The target is a MoaD/ThiS family protein from Pseudomonadota, possibly a single domain of it. Its site spans a helix, a strand and neighbouring loops, mixing greasy side chains with acidic ones.

Target sequence: MSGTIELRAFMGLTDVFKERQWTNPTFFPLDQEVTGAELMAQLDIPMARVEVIFINRLAIAADDAVIQPGDRVALVPPGVPGPHRYLLGFKNRKD

The starting binder is an antibody Fv: VH: EVQLQQSGAELVRPGASVKLSCTTSGFTIIYFPIHWVKQRPEQGLEWIGRLKPFVNTIKYDPKFQGKATITVDTSSNTAYLHLSSLTSEDTAVYYCDGKRLFSTPRYWGPGTSVTVSS VL: DIVMTQSPSSLTVTTGEKVTMTCKSSQSLYYSARGKYKLTWYQQKPGQSPKLLIYWASTRASGVPDRFTGSGSGTDFTLSISGVQAEDLAVYYCQNDQYDPPTFGAGTKLELK

Backbone model:
């Protein structure tokens, strides 16, 4: 949807949504682009709790993410197995 | 268009409490982090605290801990500032201000004058 | 807490003059995600609430005349008004918008002769 984002949490991050009584997914207004860091800061989620952000099913490192109005966004904590870790270079980090 | 409306002037006795209101129109308060700011007569601006309704977190300046309590009623789009144990030091105009989540325009309410008089 | 120091405390000028006022923060207000400084300027006319004037140190808010210019980096910031007009009579405040608590400067009062 234009003017909003769909936000979803994976694994242990779902507990944050439960504590806040948010549905998963939940929706937020967004009328201009924001970085992953800006999103996490406004949502009071430490960047250390998010390794990857999926934007419209494409994996991006949380530090590099840019989110647009209308995006479908998924937050993924560190250590979740999957091909995104290879593609984004996390498997290069001291296996 | 987003606007902030604030409750009317208060004349109160020392030791009493007062509850000030700030209502958003044109945008839901859920996605509107609300700040409260104090300004004593002919003095500068002092930040009191901030409430983020959508994550229900509150932060206060330490000098207002125990003096100020910020709450919200999302069904009425209204935030509140409760001031307790009033003294002459609490005589001021109290502003609410904020901006929509992930937005840049900042809006200020018109202020509520509180006069603490014996 | 970040201390915000504004100078001068007051200025008296005639219409048409250029004025410059400064704001210094006790530590950098750099916001790396955008490469900007989160320094905000407000204008408060007599009897009114503050109005947003400049954000991110140098971006004018909607409806703010071109005569207002914000600049600076690191800890040192400047607000300039080219060709001061009568309606510019106000107190100007800077605010740290990068760190909690988002502290204000003490203000610079602009008066006309």
């Amino acid at each position: 949807m234009s003017g909003t984002i769909e936000l979803r949490a994976f694994m242990g991050l779902t507990d944050v949504f439960k504590e806040r009584q948010w549905t998963n997914p939940t929706f937020f207004p967004l009328d201009q682009e924001v970085t992953g860091a800006e999103l996490m800061a406004q949502l009071d989620i430490p960047m250390a709790r998010v390794e990857v952000i999926f934007i419209n099913r494409l994996a991006i490192a949380a530090d590099d993410a840019v989110i647009q109005p209308g995006d479908r966004v998924a937050l993924v904590p560190p250590g979740v197995p999957g091909p995104h870790r290879y593609l984004l270079g996390f498997k290069n980090r001291k296996d | 268009e987003v606007q902030l409306q604030q409750s009317g002037a208060e004349l109160v006795r020392p030791g009493a409490s007062v509850k000030l209101s700030c209502t958003t129109s044109g945008f839901t308060i859920i996605y509107f982090p609300i700040h409260w700011v104090k300004q004593r007569p002919e003095q500068g601006l002092e930040w009191i605290g901030r409430l983020k309704p959508f994550v229900n977190t509150i932060k206060y300046d330490p000098k207002f801990q125990g003096k100020a309590t910020i709450t919200v009623d999302t069904s009425s789009n209204t935030a509140y500032l409760h001031l307790s144990s009033l003294t002459s030091e609490d005589t001021a105009v109290y502003y609410c201000d904020g901006k929509r989540l992930f937005s840049t325009p900042r809006y200020w309410g018109p202020g509520t004058s509180v006069t603490v008089s014996s | 807490d970040i201390v915000m120091t504004q100078s001068p405390s007051s200025l008296t000028v005639t219409t048409g003059e250029k004025v410059t006022m400064t704001c210094k923060s006790s530590q950098s207000l750099y916001y790396s995600a955008r490469g900007k400084y989160k320094l905000t300027w407000y204008q408060q006319k007599p009897g009114q609430s503050p109005k947003l004037l400049i954000y991110w140190a140098s971006t004018r808010a909607s409806g703010v005349p071109d005569r207002f210019t914000g600049s600076g980096s690191g800890t040192d910031f400047t607000l300039s008004i080219s060709g001061v007009q009568a309606e510019d009579l106000a107190v100007y405040y800077c605010q740290n918008d990068q760190y909690d608590p988002p502290t204000f400067g003490a203000g610079t009062k602009l008066e006309l002769k």

Binder residues are labelled heavy or light and numbered sequentially along each chain; all others are the target's. Every structure and binding verdict here is computed, not measured. The incumbent is the best design so far.

Q: Heavy Lys52 salt-bridges Asp44 and hydrogen-bonds to the Ala41 and Gln42 backbone. Heavy Val55 touches Arg20, Trp22 and Leu43; heavy Phe102 touches Leu30, Val34, Leu39 and Gln42. Changing them to Thr, Trp and Val respectively leaves predicted binding about equal. True or false?

A: False; it is far worse, with no reliable pose. Lost charge, crowding or lost hydrophobic contact could each be responsible.

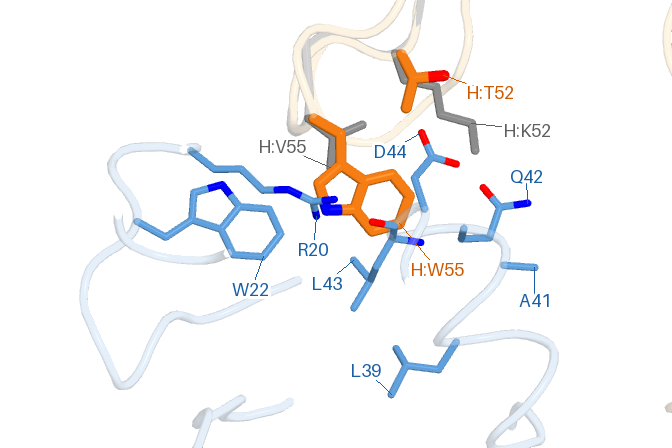
Heavy Val55 to Trp and Lys52 to Thr overlaid on the earlier pose near Trp22 and Asp44, with old side chains gray, new orange and target blue. In every panel, a dashed line is a polar contact in that particular model; some don't hold up in repeat predictions, and the text doesn't count them.

Q: Heavy Phe54 rests on Gln42 and Leu43, its backbone bonded to Trp22; light Tyr31 hydrogen-bonds to Glu38. What do heavy Phe54 to Ile, heavy Val55 to Asp and light Tyr31 to Arg do to predicted affinity?

A: They cut it sharply, leaving the pose uncertain. Aspartate may suit the greasy Trp22 and Leu43 poorly.

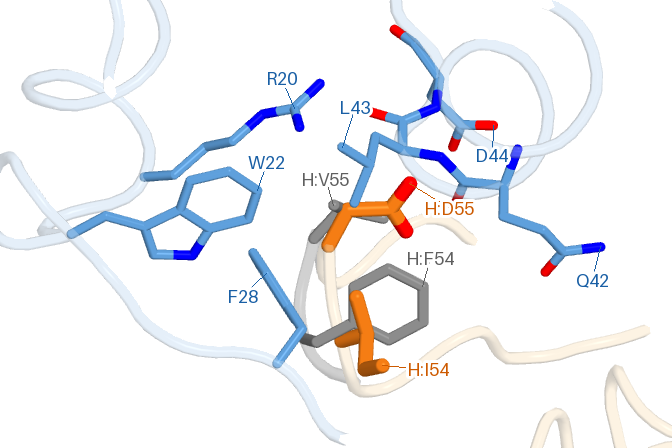
Heavy Phe54 to Ile and Val55 to Asp overlaid on the earlier pose near Trp22 and Leu43.

Q: Heavy Phe27 grazes Pro29. Heavy Phe27 to Met, Val55 to Met and Phe102 to Ser improve predicted binding. Agree or disagree?

A: Disagree; it falls steeply, without a dependable pose. Serine probably cannot cover the hydrophobic patch around Leu30.

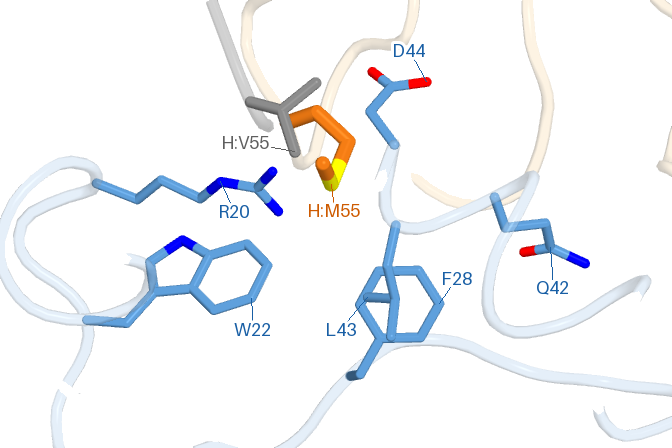
Heavy Val55 to Met near Arg20, Trp22 and Leu43.

Q: Heavy Phe54 to Arg and light Tyr31 to Lys replace the rings on Leu43 and Glu38, with little predicted effect. True or false?

A: False; predicted binding is much weaker and the placement unclear. Even beside Glu38, positive charge may not repay lost ring packing.

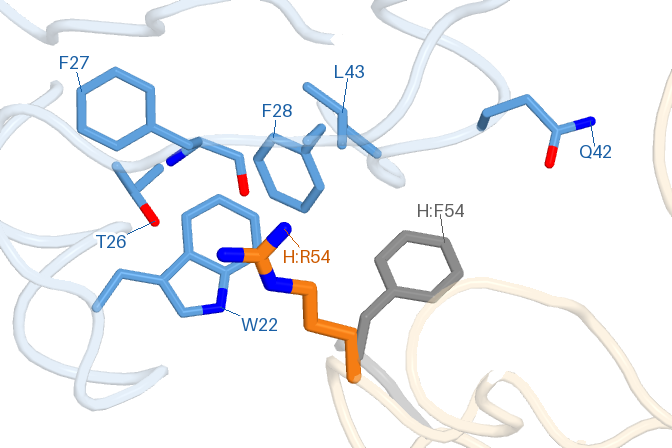
Heavy Phe54 to Arg overlaid on the earlier pose near Trp22 and Leu43.

Q: Heavy Arg100 salt-bridges Asp31; light Arg34 salt-bridges Glu38 and bonds to the Glu33 backbone. How do heavy Arg100 to Val, light Tyr31 to Phe and light Arg34 to Lys affect predicted affinity?

A: They reduce it, and no trustworthy pose emerges. Lysine may struggle to reach both of light Arg34's partners.

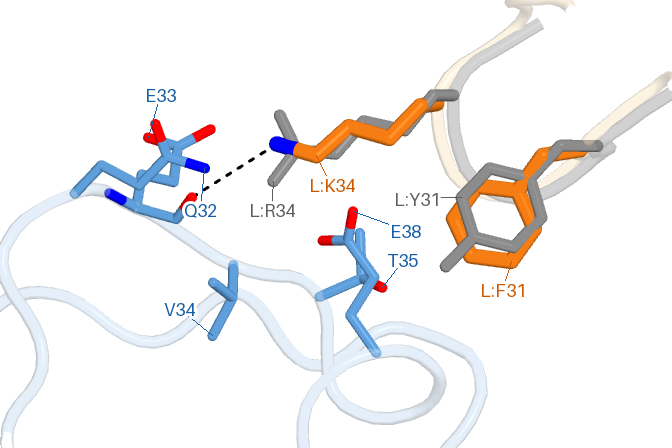
Light Arg34 to Lys and Tyr31 to Phe near Glu33 and Glu38.

Q: Heavy Lys52 to Arg and light Arg34 to Lys keep the charges facing Asp44 and Glu38, and strengthen predicted binding. Agree?

A: No; it is far weaker, with no settled pose. Side-chain geometry apparently matters at one or both positions.

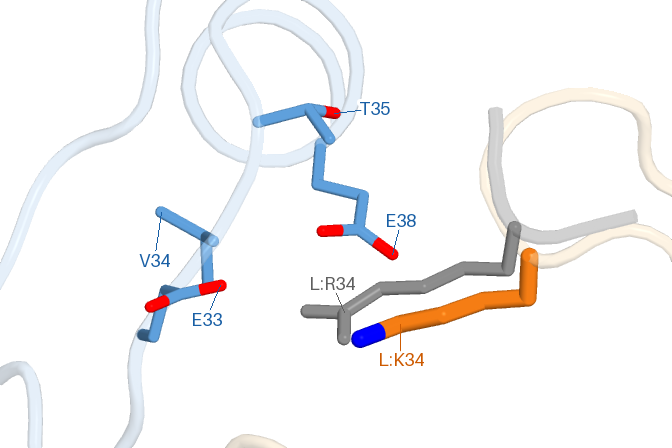
Light Arg34 to Lys near Glu33 and Glu38.

Q: Heavy Tyr31 bonds to the Phe27 backbone and lies against Phe28 and Pro29; heavy Ser103 brushes Asp31. Heavy Tyr31 to Trp with Ser103 to Tyr is predicted to match the incumbent. True or false?

A: False; it does worse. Tryptophan keeps the packing but loses the bond, and the new tyrosine reaches Gln32. Heavy Phe54 leaves Leu43, so added bulk may shift the fit.

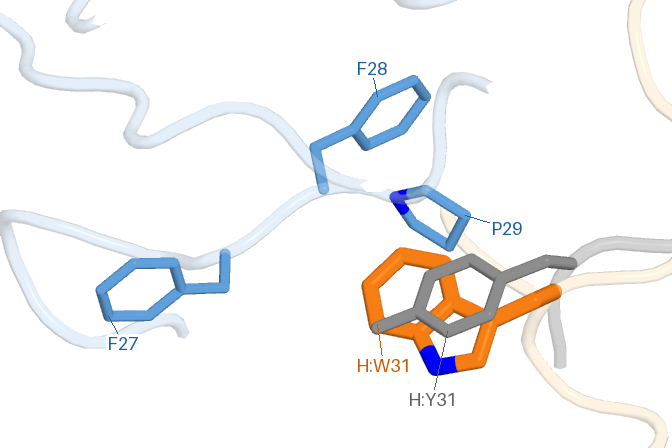
Heavy Tyr31 to Trp beside Phe27, Phe28 and Pro29.

Q: What happens to predicted affinity with heavy Tyr31 to Trp, heavy Phe102 to Glu and light Tyr31 to Arg, replacing the rings on Pro29, Leu39 and Glu38?

A: It plunges, and the pose is unresolved. Burying glutamate among hydrophobic residues is probably costly.

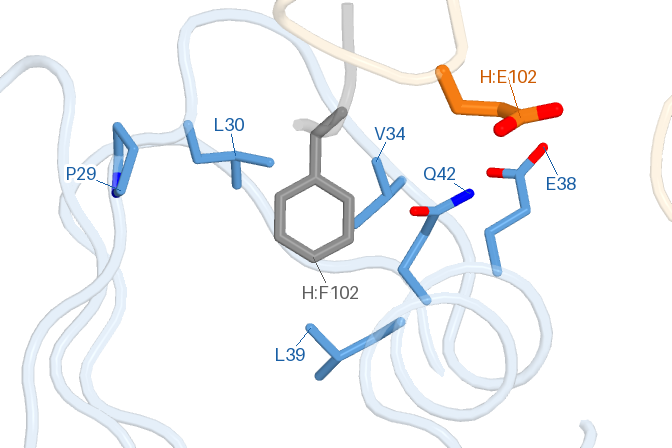
Heavy Phe102 to Glu overlaid on the earlier pose near Leu30, Val34 and Leu39.

Q: Heavy Phe54 to Gly and Phe102 to Tyr, facing Leu43 and Leu39 respectively, give a better predicted binder. Agree or disagree?

A: Disagree; it is far worse, with no credible pose. Glycine removes packing and tyrosine may bury a hydroxyl; either could hurt.

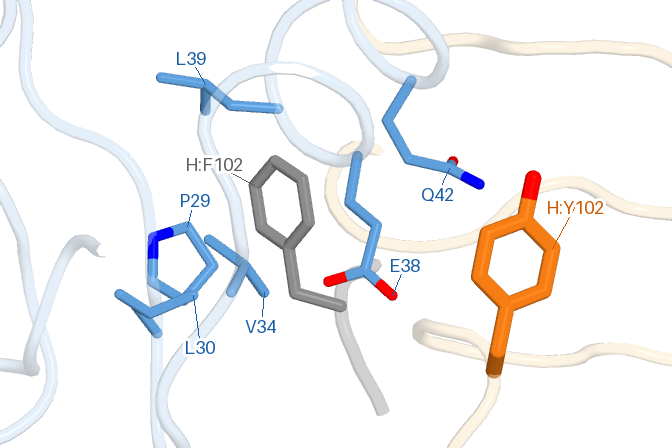
Heavy Phe102 to Tyr overlaid on the earlier pose near Leu30, Val34 and Leu39.

Q: Heavy Pro105 has no lasting contact. Changing it to Ile, with heavy Tyr31 to Asp at the strand and light Tyr31 to Phe at Glu38, leaves predicted binding level. True or false?

A: False; it declines. Light Phe31 meets Ala37 and Glu38, and the isoleucine stays clear. The aspartate only skims Pro29 and heavy Phe54 loses its contacts, suggesting a loosened grip.

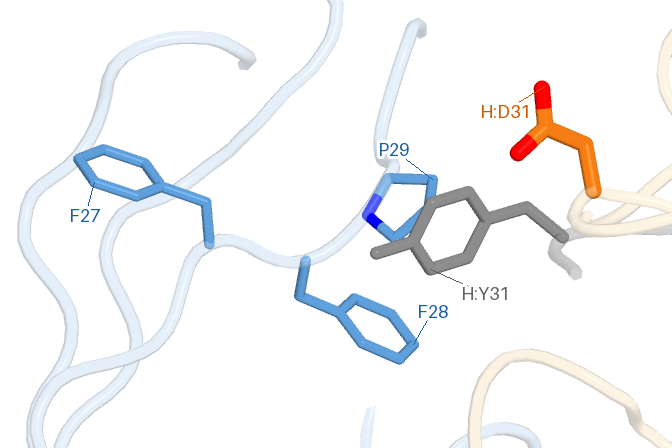
Heavy Tyr31 to Asp beside Phe28 and Pro29.

Q: How does predicted affinity respond to heavy Lys52 to Ser and Phe54 to Met, whose original side chains meet Asp44 and Leu43?

A: It drops greatly, leaving no firm pose. Serine cannot form the salt bridge, a plausible cause.

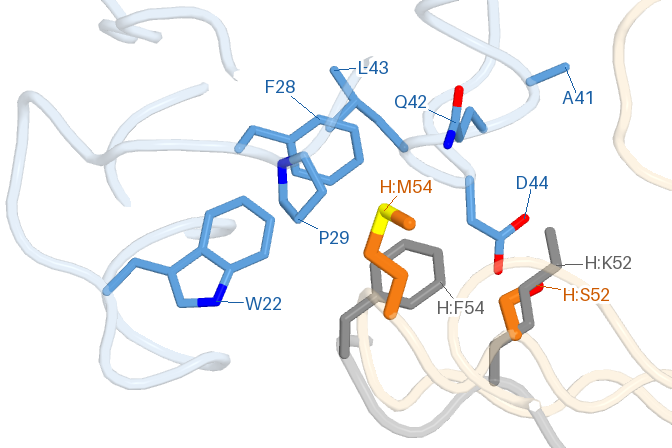
Heavy Phe54 to Met and Lys52 to Ser near Trp22 and Asp44.

Q: Heavy Arg100 to Lys and light Tyr31 to Phe alter the partners of Asp31 and Glu38, and improve predicted binding. Agree or disagree?

A: Agree; this becomes the incumbent. The lysine loses Asp31, while light Phe31 rests on Glu38 without a hydrogen bond. Heavy Tyr31 releases Phe27, heavy Phe32 gains Phe28 and Gln42, and heavy Phe54 trades Gln42 for Trp22 packing. Reseating may help, but light Phe31 also appeared in weaker variants, so credit is uncertain.

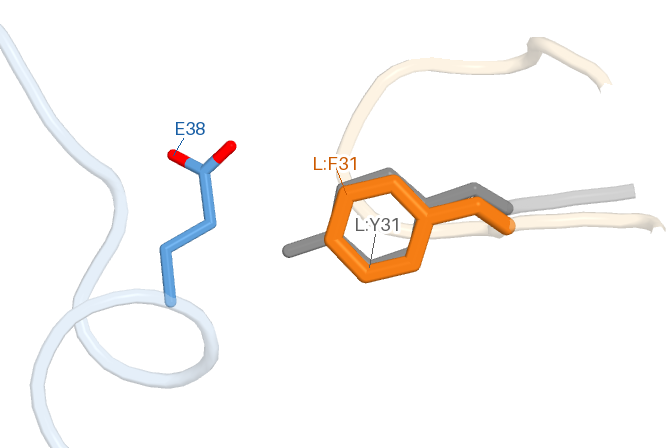
Light Tyr31 to Phe beside Glu38.

Q: Heavy Phe32 now touches Phe28 and Gln42; heavy Asn56 and Lys99 hold nothing steadily. Changing them to Leu, Arg and Ser respectively leaves predicted binding about equal. True or false?

A: False; it improves, and all three edits are kept. Heavy Arg56 lies along Arg20, bonding to its backbone and to Gln21. Neither other new residue makes lasting contact, but heavy Leu101 gains Phe28, Pro29 and Gln42. Arginine's reach plausibly extends the interface.

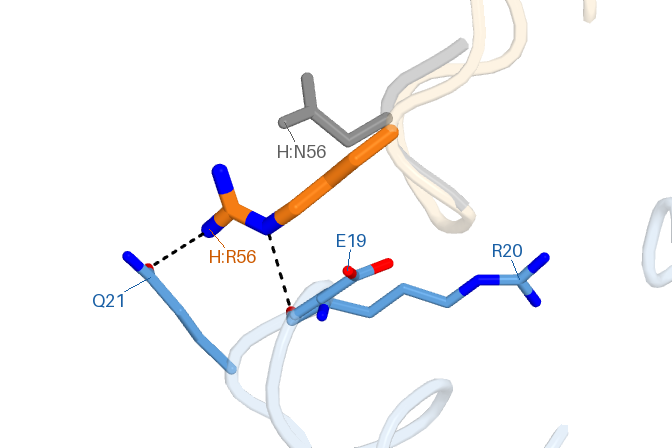
Heavy Asn56 to Arg beside Arg20 and Gln21.

Q: Heavy Val55 still touches Arg20, Trp22 and Leu43, and heavy Phe102's patch now includes Phe28. What do heavy Val55 to Thr and Phe102 to Leu do to predicted affinity?

A: They lower it. Threonine bonds to Asp44, but the backbone bond to Arg20 disappears, as does heavy Arg56's hold there. Leucine misses Phe28. These losses probably outweigh the gain.

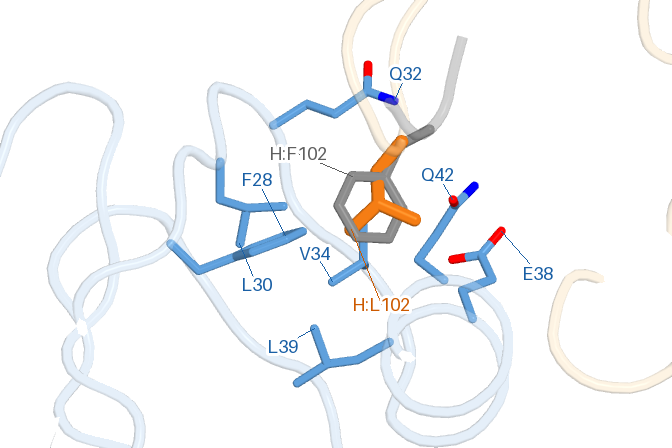
Heavy Phe102 to Leu near Phe28, Leu30 and Leu39.

Q: Heavy Tyr31 now touches only Pro29; heavy Phe54 touches Phe28, its backbone bonded to Trp22. Heavy Tyr31 to Leu and Phe54 to Met give a better predicted binder. Agree or disagree?

A: Agree; both edits join the incumbent. Leucine keeps Pro29, methionine adds Pro29 to the old contacts, and heavy Val55 gains Phe28. Flexible hydrophobic chains may fit the strand better. Methionine's earlier poor showing may therefore reflect the accompanying loss of heavy Lys52.

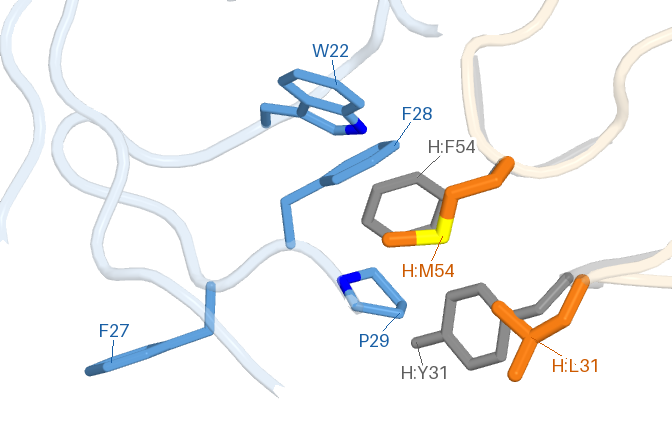
Heavy Phe54 to Met and Tyr31 to Leu near Trp22, Phe28 and Pro29.

Q: Heavy Lys52 still holds Ala41, Gln42 and Asp44; heavy Thr104 has no stable contact. Heavy Lys52 to Ile and Thr104 to Pro preserve predicted binding. True or false?

A: False; it is far worse. Isoleucine touches Asp44 but forms neither salt bridge nor hydrogen bonds, the likely cost, though proline could also distort its loop.

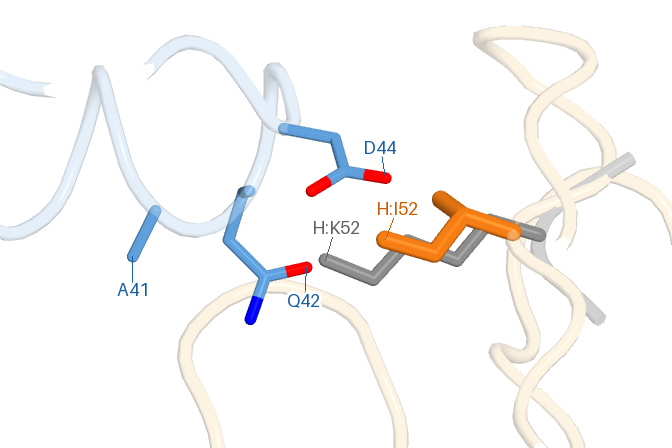
Heavy Lys52 to Ile near Ala41, Gln42 and Asp44.

The best design comes from round fifteen and is predicted to bind far better than the start. It carries heavy Leu31, Leu32, Met54, Arg56, Ser99 and Lys100, plus light Phe31.

Final sequence: VH: EVQLQQSGAELVRPGASVKLSCTTSGFTIILLPIHWVKQRPEQGLEWIGRLKPMVRTIKYDPKFQGKATITVDTSSNTAYLHLSSLTSEDTAVYYCDGSKLFSTPRYWGPGTSVTVSS VL: DIVMTQSPSSLTVTTGEKVTMTCKSSQSLYFSARGKYKLTWYQQKPGQSPKLLIYWASTRASGVPDRFTGSGSGTDFTLSISGVQAEDLAVYYCQNDQYDPPTFGAGTKLELK

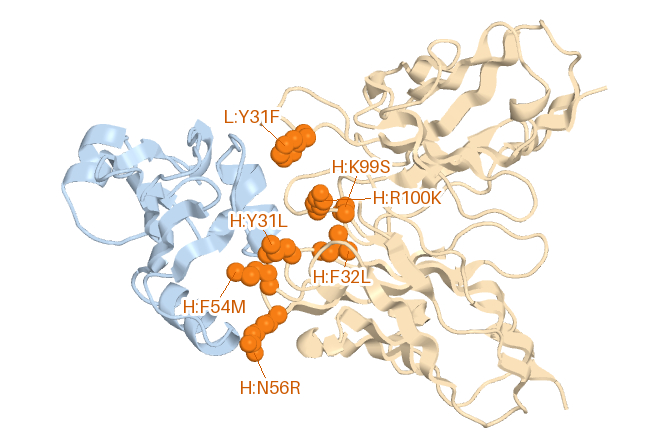
The final complex, target pale blue and binder pale orange, with changed side chains as orange spheres.

For this target, the predictions favor two charged anchors: heavy Lys52 at Asp44 and the helix end, and light Arg34 at Glu38. They favor heavy Phe102 on the patch around Leu30, Val34 and Leu39, and compact heavy Val55 against Trp22 and Leu43. Heavy Leu31, Met54 and Leu101 give hydrophobic cover to Phe28 and Pro29, light Phe31 lies against the helix, and heavy Arg56 reaches Arg20 and Gln21.

They disfavor swapping either anchor, even for the same charge, replacing heavy Val55 or Phe102, and putting charge at heavy position 54 or either position 31. Since edits always came in groups, each preference remains an inference.